Q: What are the target and the starting design, and how do they sit together?

A: The target is a winged helix-turn-helix transcriptional regulator from Bacillales: MTCVNDKGQLSPTQRKLLEVIDNNSLSIEKISEQTGLPMFKVRSNLREMNQNGIILEQDGLYRINP

The binder is an antibody Fv, with heavy (HC) and light (LC) chains each numbered sequentially: VH: QVQLQQPGTELVNPGASLKMSCKTSGYTFKDAKIHWVKQTPGQGLEWIGAIVLQSGTTSYSQKFKGKATLTTDTSSSTAYMQLSSLTSEDSAVYYCARSKLLSLGYWGQGTSVTVSS VL: QIVLTQSPSSLAVSVGEKVTLSCKSSQSLVKPNNNYIFIAWYQQKSGRSPKLLLHWNSNRDSGVPDRFTGSGSGTDFTLTISSVKAEDLAVYYCQQQHNGVSTFGGGTKLEIK

Co-folded model of the target and the binder:
Amino acid sequence: MTCVNDKGQLSPTQRKLLEVIDNNSLSIEKISEQTGLPMFKVRSNLREMNQNGIILEQDGLYRINP
Amino acid sequence: QVQLQQPGTELVNPGASLKMSCKTSGYTFKDAKIHWVKQTPGQGLEWIGAIVLQSGTTSYSQKFKGKATLTTDTSSSTAYMQLSSLTSEDSAVYYCARSKLLSLGYWGQGTSVTVSS
Amino acid sequence: QIVLTQSPSSLAVSVGEKVTLSCKSSQSLVKPNNNYIFIAWYQQKSGRSPKLLLHWNSNRDSGVPDRFTGSGSGTDFTLTISSVKAEDLAVYYCQQQHNGVSTFGGGTKLEIK
Repeated sequence: MTCVNDKGQLSPTQRKLLEVIDNNSLSIEKISEQTGLPMFKVRSNLREMNQNGIILEQDGLYRINP
Repeated sequence: QVQLQQPGTELVNPGASLKMSCKTSGYTFKDAKIHWVKQTPGQGLEWIGAIVLQSGTTSYSQKFKGKATLTTDTSSSTAYMQLSSLTSEDSAVYYCARSKLLSLGYWGQGTSVTVSS
Repeated sequence: QIVLTQSPSSLAVSVGEKVTLSCKSSQSLVKPNNNYIFIAWYQQKSGRSPKLLLHWNSNRDSGVPDRFTGSGSGTDFTLTISSVKAEDLAVYYCQQQHNGVSTFGGGTKLEIK
């Protein structure tokens, strides 16, 4: 199940993840804590969004790709 | 709720410099940016530049390099813009805005600057 | 520098009509290996600060009515208001961001008959 549809719209899960890292860089653990989503769901969505260039990872911290 | 406080009105003499503030409410985030936008009647919105509150990293519109200087005071969560060598062409409303998902999602009320002889 | 050209510069419509506002970029806003297009739309009512309506091309900010939709790709972008209300009287601006630098379009003034 993709986090982004063919028109480039953010999925509800993807939007929730982006909102917690808005203006900040957070670890997977902190993102899971703040979103209430399980770690495996956070990890898989972050990997997908990182591969699509939506977010960046550095030293275990995730942020929105400017 | 994010709020941005700006002084309402500034009257200044030509040739002077003016440093205006933009105080953000509440919590300061590592990557939060404050953007500055100029609006003169009839010309719409012009982006001046942006500054990351915590790091002080700046970017500027080429037009405003040498005119505007952006700084921050992280202890008070305040961004500043200094305008140098003021002329009547600098008379405008100057907004600050804080980033929201990379967009300008939270806006101050604007500072109305009048440069008079 | 990327120039955004908005058209029309102004228009007047009746309540209930559909309105389409254009924003054209001097360069493609599509990045390599990134399906997302950063274009944002703002509403500014007379005497007020601008308000974010849409960002990331088609994503509404929270609290924005669903009658406001954004679309487009490459260089051509639109803001559509499906059924205009009296409170939609405003100037509408598009904005892009590229490599940390941003520009606004010149704006479209929407008047209600």

All structures and binding outcomes here are computed, not measured. HC CDR-H1 lies along the target's Asn23–Ser25 loop, while CDR-H3 reaches target Leu18, Glu19, Asp22, Asn23, Ile64 and Pro66. The LC loops cover the target's N-terminal stretch and Ile54.

Q: Do HC p.Phe29Leu and p.Lys30Thr, with LC p.Asn33Gln and p.Tyr36Met, weaken predicted binding?

A: No, they strengthen it, and this candidate becomes the parent for further substitutions. HC Leu29 keeps phenylalanine's contacts with target Asn23 and Asn24, and Thr30 hydrogen-bonds to Asn24, which lysine only grazed. LC Gln33 loses a faint contact, and Met36 gives up tyrosine's broad packing and bond to target Gln14, but LC Asn34 gains a bond to the target's Gly53 backbone. The new bonds may outweigh the losses.

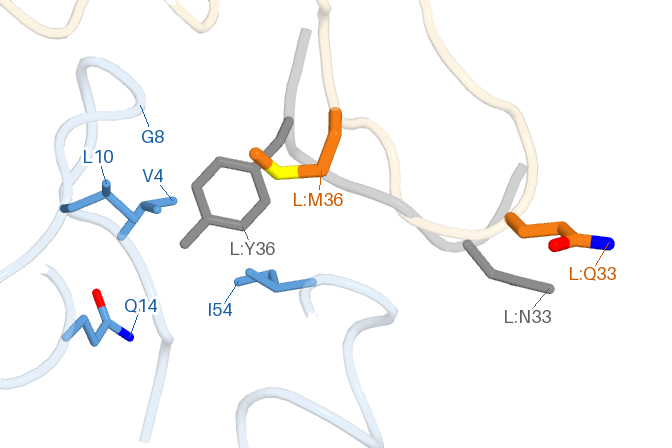
LC p.Tyr36Met and p.Asn33Gln near target Val4, Leu10, Gln14 and Ile54, with old side chains gray, new ones orange and target residues blue. Each close-up shows one of several predicted models, with close polar atoms joined by dashes; the description keeps to bonds found in a majority of the models.

Q: Do HC p.Leu101Asp and p.Leu102Lys, with LC p.Asn34Arg and p.Ser62Ala, reduce predicted affinity?

A: Yes, they reduce it, so the parent stays. HC Leu101 lay against target Arg15, Leu18, Glu19 and Asp22; aspartate keeps only Leu18 and may be repelled by the acidic pair. HC Lys102 trades packing against target Ile64 and Pro66 for backbone bonds. LC Arg34 loses the Gly53 bond, and Ala62 a marginal contact.

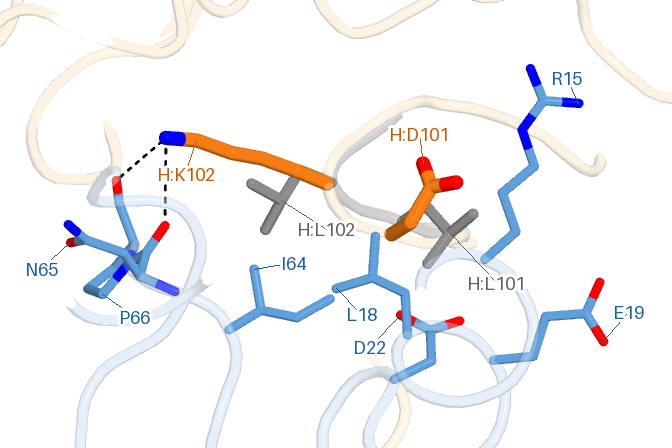
HC p.Leu101Asp and p.Leu102Lys near target Leu18, Glu19, Asp22, Ile64 and Pro66.

Q: Do HC p.Ala32Val and LC p.Lys31Arg hurt predicted binding?

A: No, they help, and both are kept. HC Val32 still meets target Asn23, though without alanine's backbone bond. LC Arg31 bonds to the target's Pro66 backbone as lysine did. The contacts don't explain the gain.

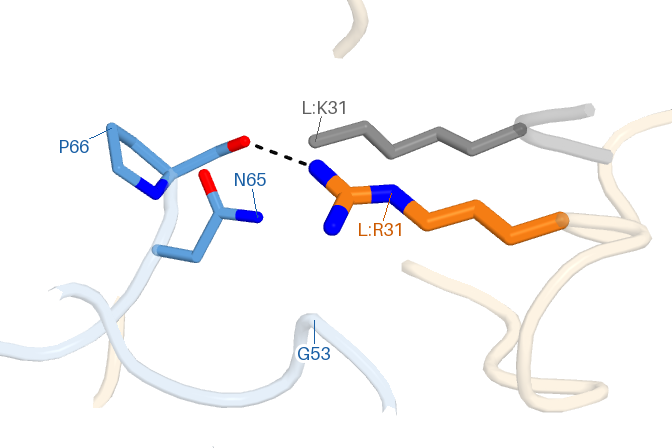
LC p.Lys31Arg near target Gly53, Asn65 and Pro66.

Q: Judge HC p.Thr30Val with LC p.Asn57Asp: does predicted binding drop?

A: Yes, it drops, and both are discarded. HC Val30 keeps the backbone bond to target Asn23 but only rests against Asn24, where threonine hydrogen-bonded. LC Asp57 loses a slight contact with target Lys7. A nonpolar group may suit the asparagine loop poorly, though either substitution could be responsible.

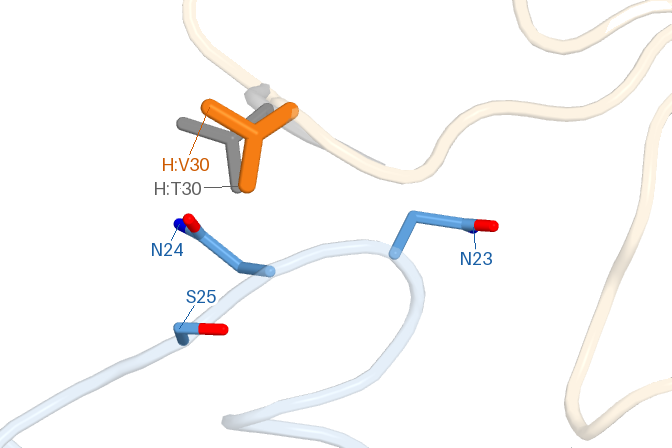
HC p.Thr30Val near target Asn23, Asn24 and Ser25.

Q: How would you describe the predicted impact of HC p.Asp31His and p.Thr57Ser?

A: Positive, most likely, and both join the parent. HC His31 replaces aspartate's salt bridge to target Arg63 with packing and bonds to target Ser25. A ring that can both stack and hydrogen-bond plausibly fits here. HC position 57 makes no lasting contact either way, but its contribution isn't separated.

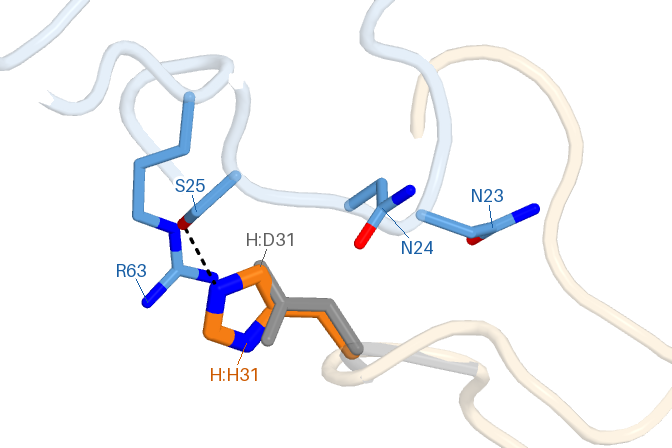
HC p.Asp31His near target Asn23, Asn24, Ser25 and Arg63.

Q: Do HC p.Leu101Val and LC p.Asn59Tyr weaken predicted binding?

A: Yes, so neither is kept. The shorter HC Val101 holds target Asp22 but no longer reaches Leu18 or Glu19. LC Tyr59 gains contact with target Arg15 but loses the bond to the Gly8 backbone, and neighboring LC Ser58 loses its bonds too.

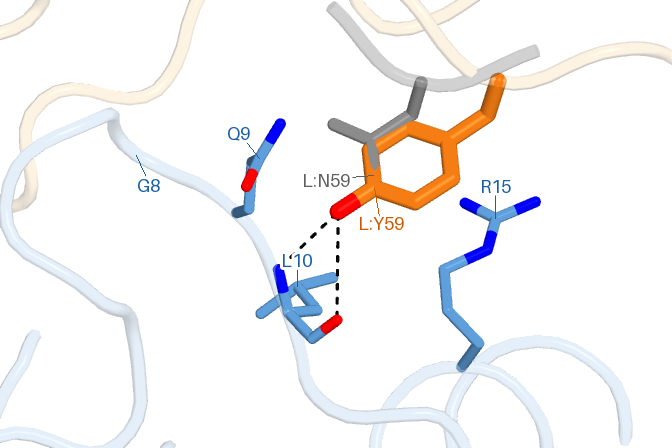
LC p.Asn59Tyr near target Gly8, Gln9, Leu10 and Arg15.

Q: Does HC p.Leu101Arg alone reduce predicted affinity?

A: Yes, sharply, and it is rejected. The complex can no longer be placed reliably, so new contacts are unknown. Although target Glu19 and Asp22 might seem to invite a positive charge, this site apparently prefers leucine's size and nonpolar surface, consistent with the aspartate and valine candidates.

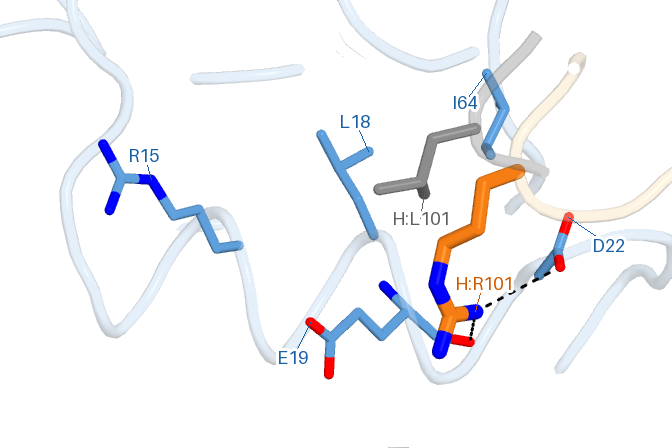
HC p.Leu101Arg near target Arg15, Leu18, Glu19 and Asp22.

Q: Does HC p.Lys100Gly, with LC p.Trp56Met, p.Ser58Gly and p.Arg60Ser, hurt predicted binding?

A: Yes, severely; no dependable pose emerges and the parent stays. LC Trp56 covered target Leu10, Leu18, Ile54 and Ile64, Ser58 bonded to the Lys7 and Gly8 backbone, and Arg60 to Arg15. HC Lys100 only brushed target Asp22. Losing the large ring over that hydrophobic patch is a plausible cause, though not isolated.

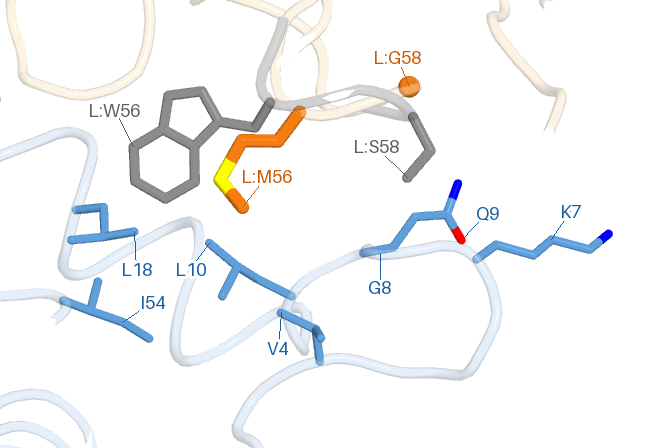
LC p.Trp56Met and p.Ser58Gly near target Lys7, Gly8, Leu10, Leu18 and Ile54.

Q: Judge HC p.Leu29Thr and p.Ser99Asn with LC p.Ser58Thr and p.Asn59Thr: does predicted binding drop?

A: Yes, steeply, leaving no trustworthy pose and nothing to keep. HC Leu29 and Ser99 both held target Asn23, while LC Ser58 and Asn59 bonded to the target backbone at Lys7, Gly8 and Leu10. Disturbing both regions together may be too much, even with polar replacements.

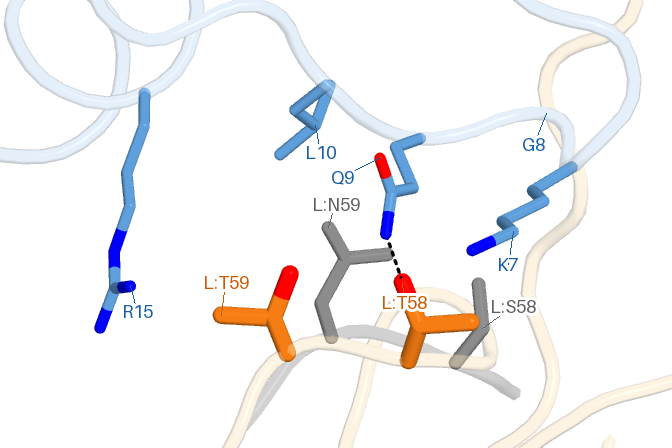
LC p.Asn59Thr and p.Ser58Thr near target Lys7, Gly8, Gln9 and Leu10.

Q: How would you describe the predicted impact of LC p.Phe38Tyr?

A: Positive, most likely, and it is carried forward. Neither ring at this CDR-L1 position touches the target consistently, so the contacts don't explain why the added hydroxyl helps.

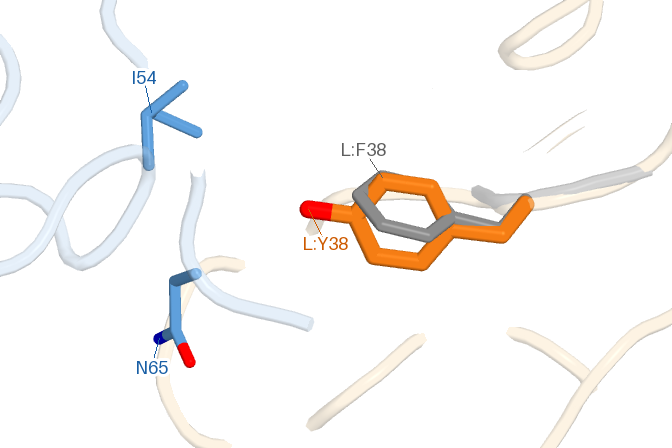
LC p.Phe38Tyr near target Ile54 and Asn65.

Q: Does HC p.Val32Asn weaken predicted binding?

A: Yes, so valine stays. HC Asn32 only skims target Asn23, where valine sat snugly. HC Thr30 gains bonds, but HC Ser99 loses one to Asn23 and LC Trp56 loses target Ile64. A small nonpolar side chain seems to fit better.

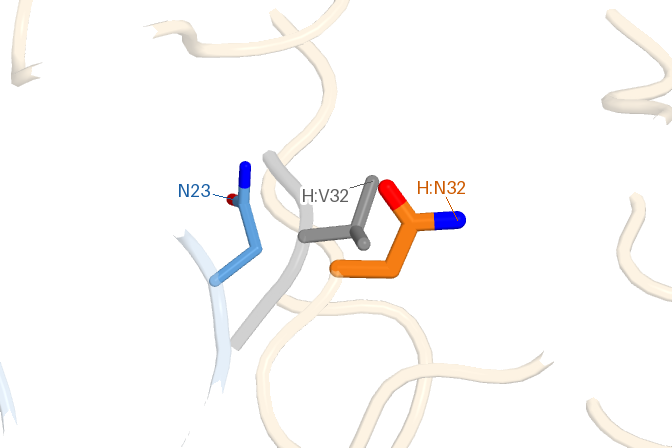
HC p.Val32Asn beside target Asn23.

Q: Do HC p.Leu29Asn and LC p.Asn35Asp reduce predicted affinity?

A: Yes, and both are dropped. HC Asn29 still meets target Asn23 and Asn24, and LC position 35 still grazes target Met1. The cost may be indirect: although HC Thr30 gains bonds, HC His31, Val32 and Leu102 lose contacts with target Ser25, Asn23 and Pro66, respectively.

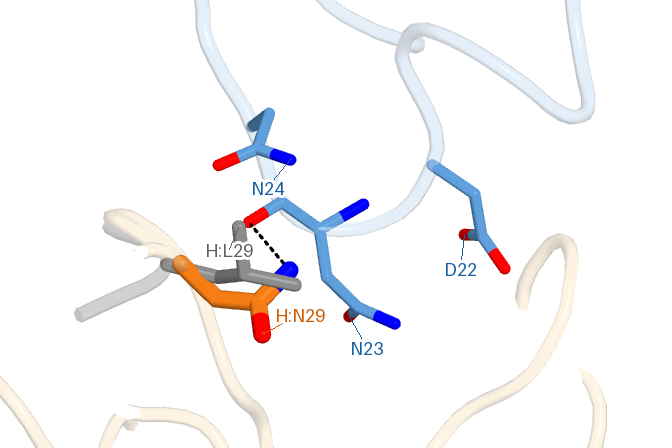
HC p.Leu29Asn near target Asp22, Asn23 and Asn24.

Q: Does HC p.Thr30Asn hurt predicted binding?

A: No, it is essentially unchanged, and the parent stays. HC Asn30 keeps the backbone bond to target Asn23 but loses the bond to Asn24. That bond therefore looks dispensable, and probably doesn't by itself explain the earlier Val30 candidate.

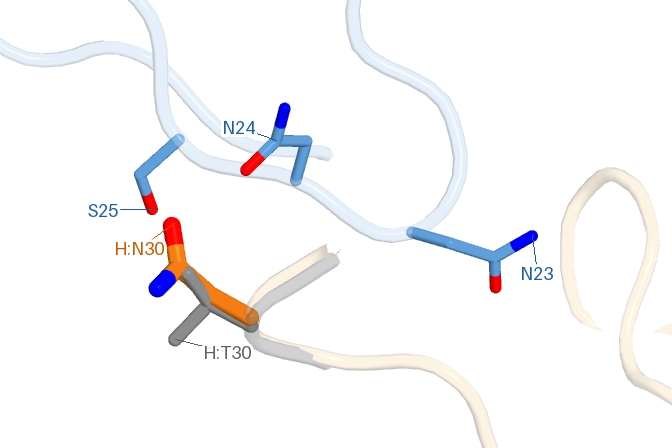
HC p.Thr30Asn near target Asn23, Asn24 and Ser25.

Q: Judge HC p.Leu29Arg and p.His31Asn with LC p.Tyr38Trp and p.Asn59Met: does predicted binding drop?

A: Yes, a long way, so none is kept. HC Arg29 adds bonds to the target's Val20 and Asp22 backbone, but Asn31 loses target Arg63 and Ser25. LC Trp38 just reaches target Asn65, and Met59 exchanges its Gly8 and Leu10 bonds for contact with Arg15. The new contacts apparently fail to compensate.

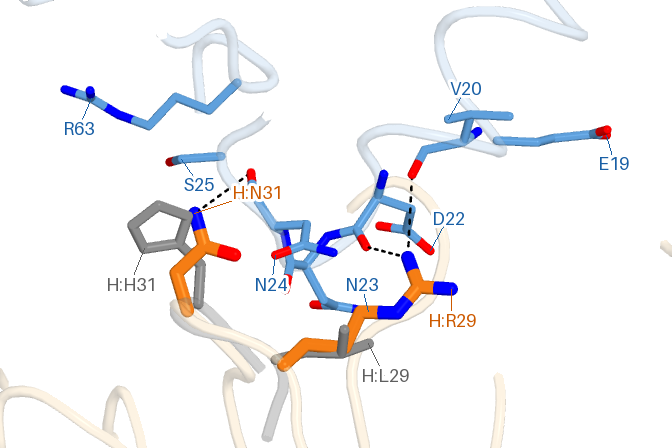
HC p.His31Asn and p.Leu29Arg near target Val20, Asp22, Asn23, Ser25 and Arg63.

Q: How would you describe the predicted impact of HC p.Ser99His and LC p.Ser58Pro?

A: Strongly negative, most likely, and both are rejected. HC His99 bonds to target Asp22 instead of Asn23, while HC Leu29 and Thr30 lose contacts with the asparagine loop, perhaps through crowding. LC Pro58 still touches target Lys7 and Gly8 but cannot donate serine's hydrogen bonds.

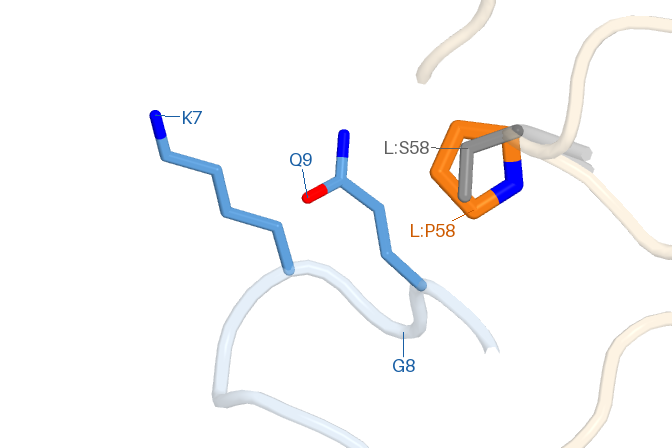
LC p.Ser58Pro near target Lys7, Gly8 and Gln9.

Q: Do HC p.Val32Ala and LC p.Asn35Gly weaken predicted binding?

A: No, it looks unaffected, and the parent stays. HC Ala32 meets target Asn23 as valine did, and LC Gly35 sheds only a faint contact with target Met1. Either small nonpolar residue seems adequate at HC position 32.

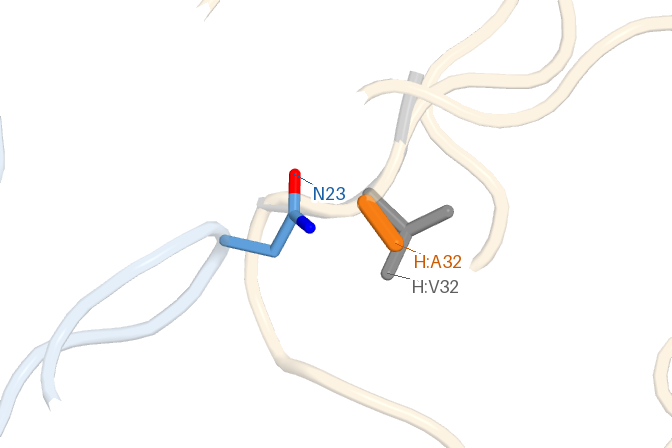
HC p.Val32Ala beside target Asn23.

Q: Which design comes out best overall?

A: The parent established by LC p.Phe38Tyr, which has a confidently modelled interface and is predicted to bind far better than the start: VH: QVQLQQPGTELVNPGASLKMSCKTSGYTLTHVKIHWVKQTPGQGLEWIGAIVLQSGSTSYSQKFKGKATLTTDTSSSTAYMQLSSLTSEDSAVYYCARSKLLSLGYWGQGTSVTVSS VL: QIVLTQSPSSLAVSVGEKVTLSCKSSQSLVRPQNNMIYIAWYQQKSGRSPKLLLHWNSNRDSGVPDRFTGSGSGTDFTLTISSVKAEDLAVYYCQQQHNGVSTFGGGTKLEIK

It carries HC p.Phe29Leu, p.Lys30Thr, p.Asp31His, p.Ala32Val and p.Thr57Ser, plus LC p.Lys31Arg, p.Asn33Gln, p.Tyr36Met and p.Phe38Tyr.

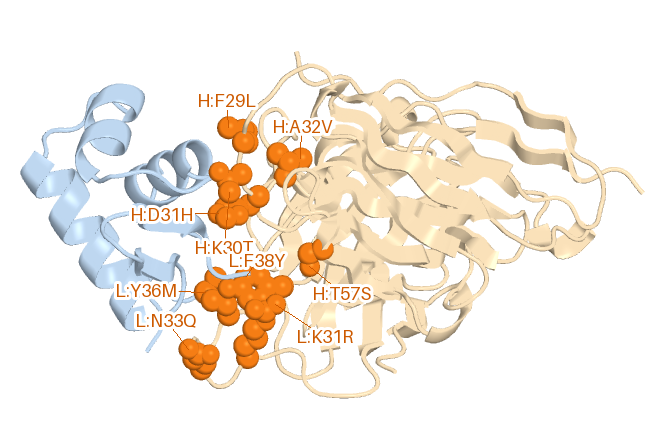
The final complex, with the target pale blue, the binder pale orange and side chains that differ from the start as orange spheres.

Q: What does this target want from a binder?

A: Around target Asn23–Ser25, the predictions favor HC Leu29, threonine or asparagine at 30, His31, valine or alanine at 32, and a small hydrogen-bonding Ser99. They favor nonpolar cover from HC Leu101 against target Leu18, HC Leu102 against Ile64 and Pro66, and LC Trp56 across the Leu10–Ile54 patch. LC Asn34, Ser58 and Asn59 supply compact polar groups for the target's exposed backbone, and LC position 38 prefers tyrosine to phenylalanine.

The clearest things to avoid are arginine at HC 101 and asparagine at HC 32. Charging or shortening the CDR-H3 leucines in other ways, or replacing HC Ser99 or LC Trp56, Ser58 or Asn59, also looks unfavorable, though that evidence comes only from combined substitutions.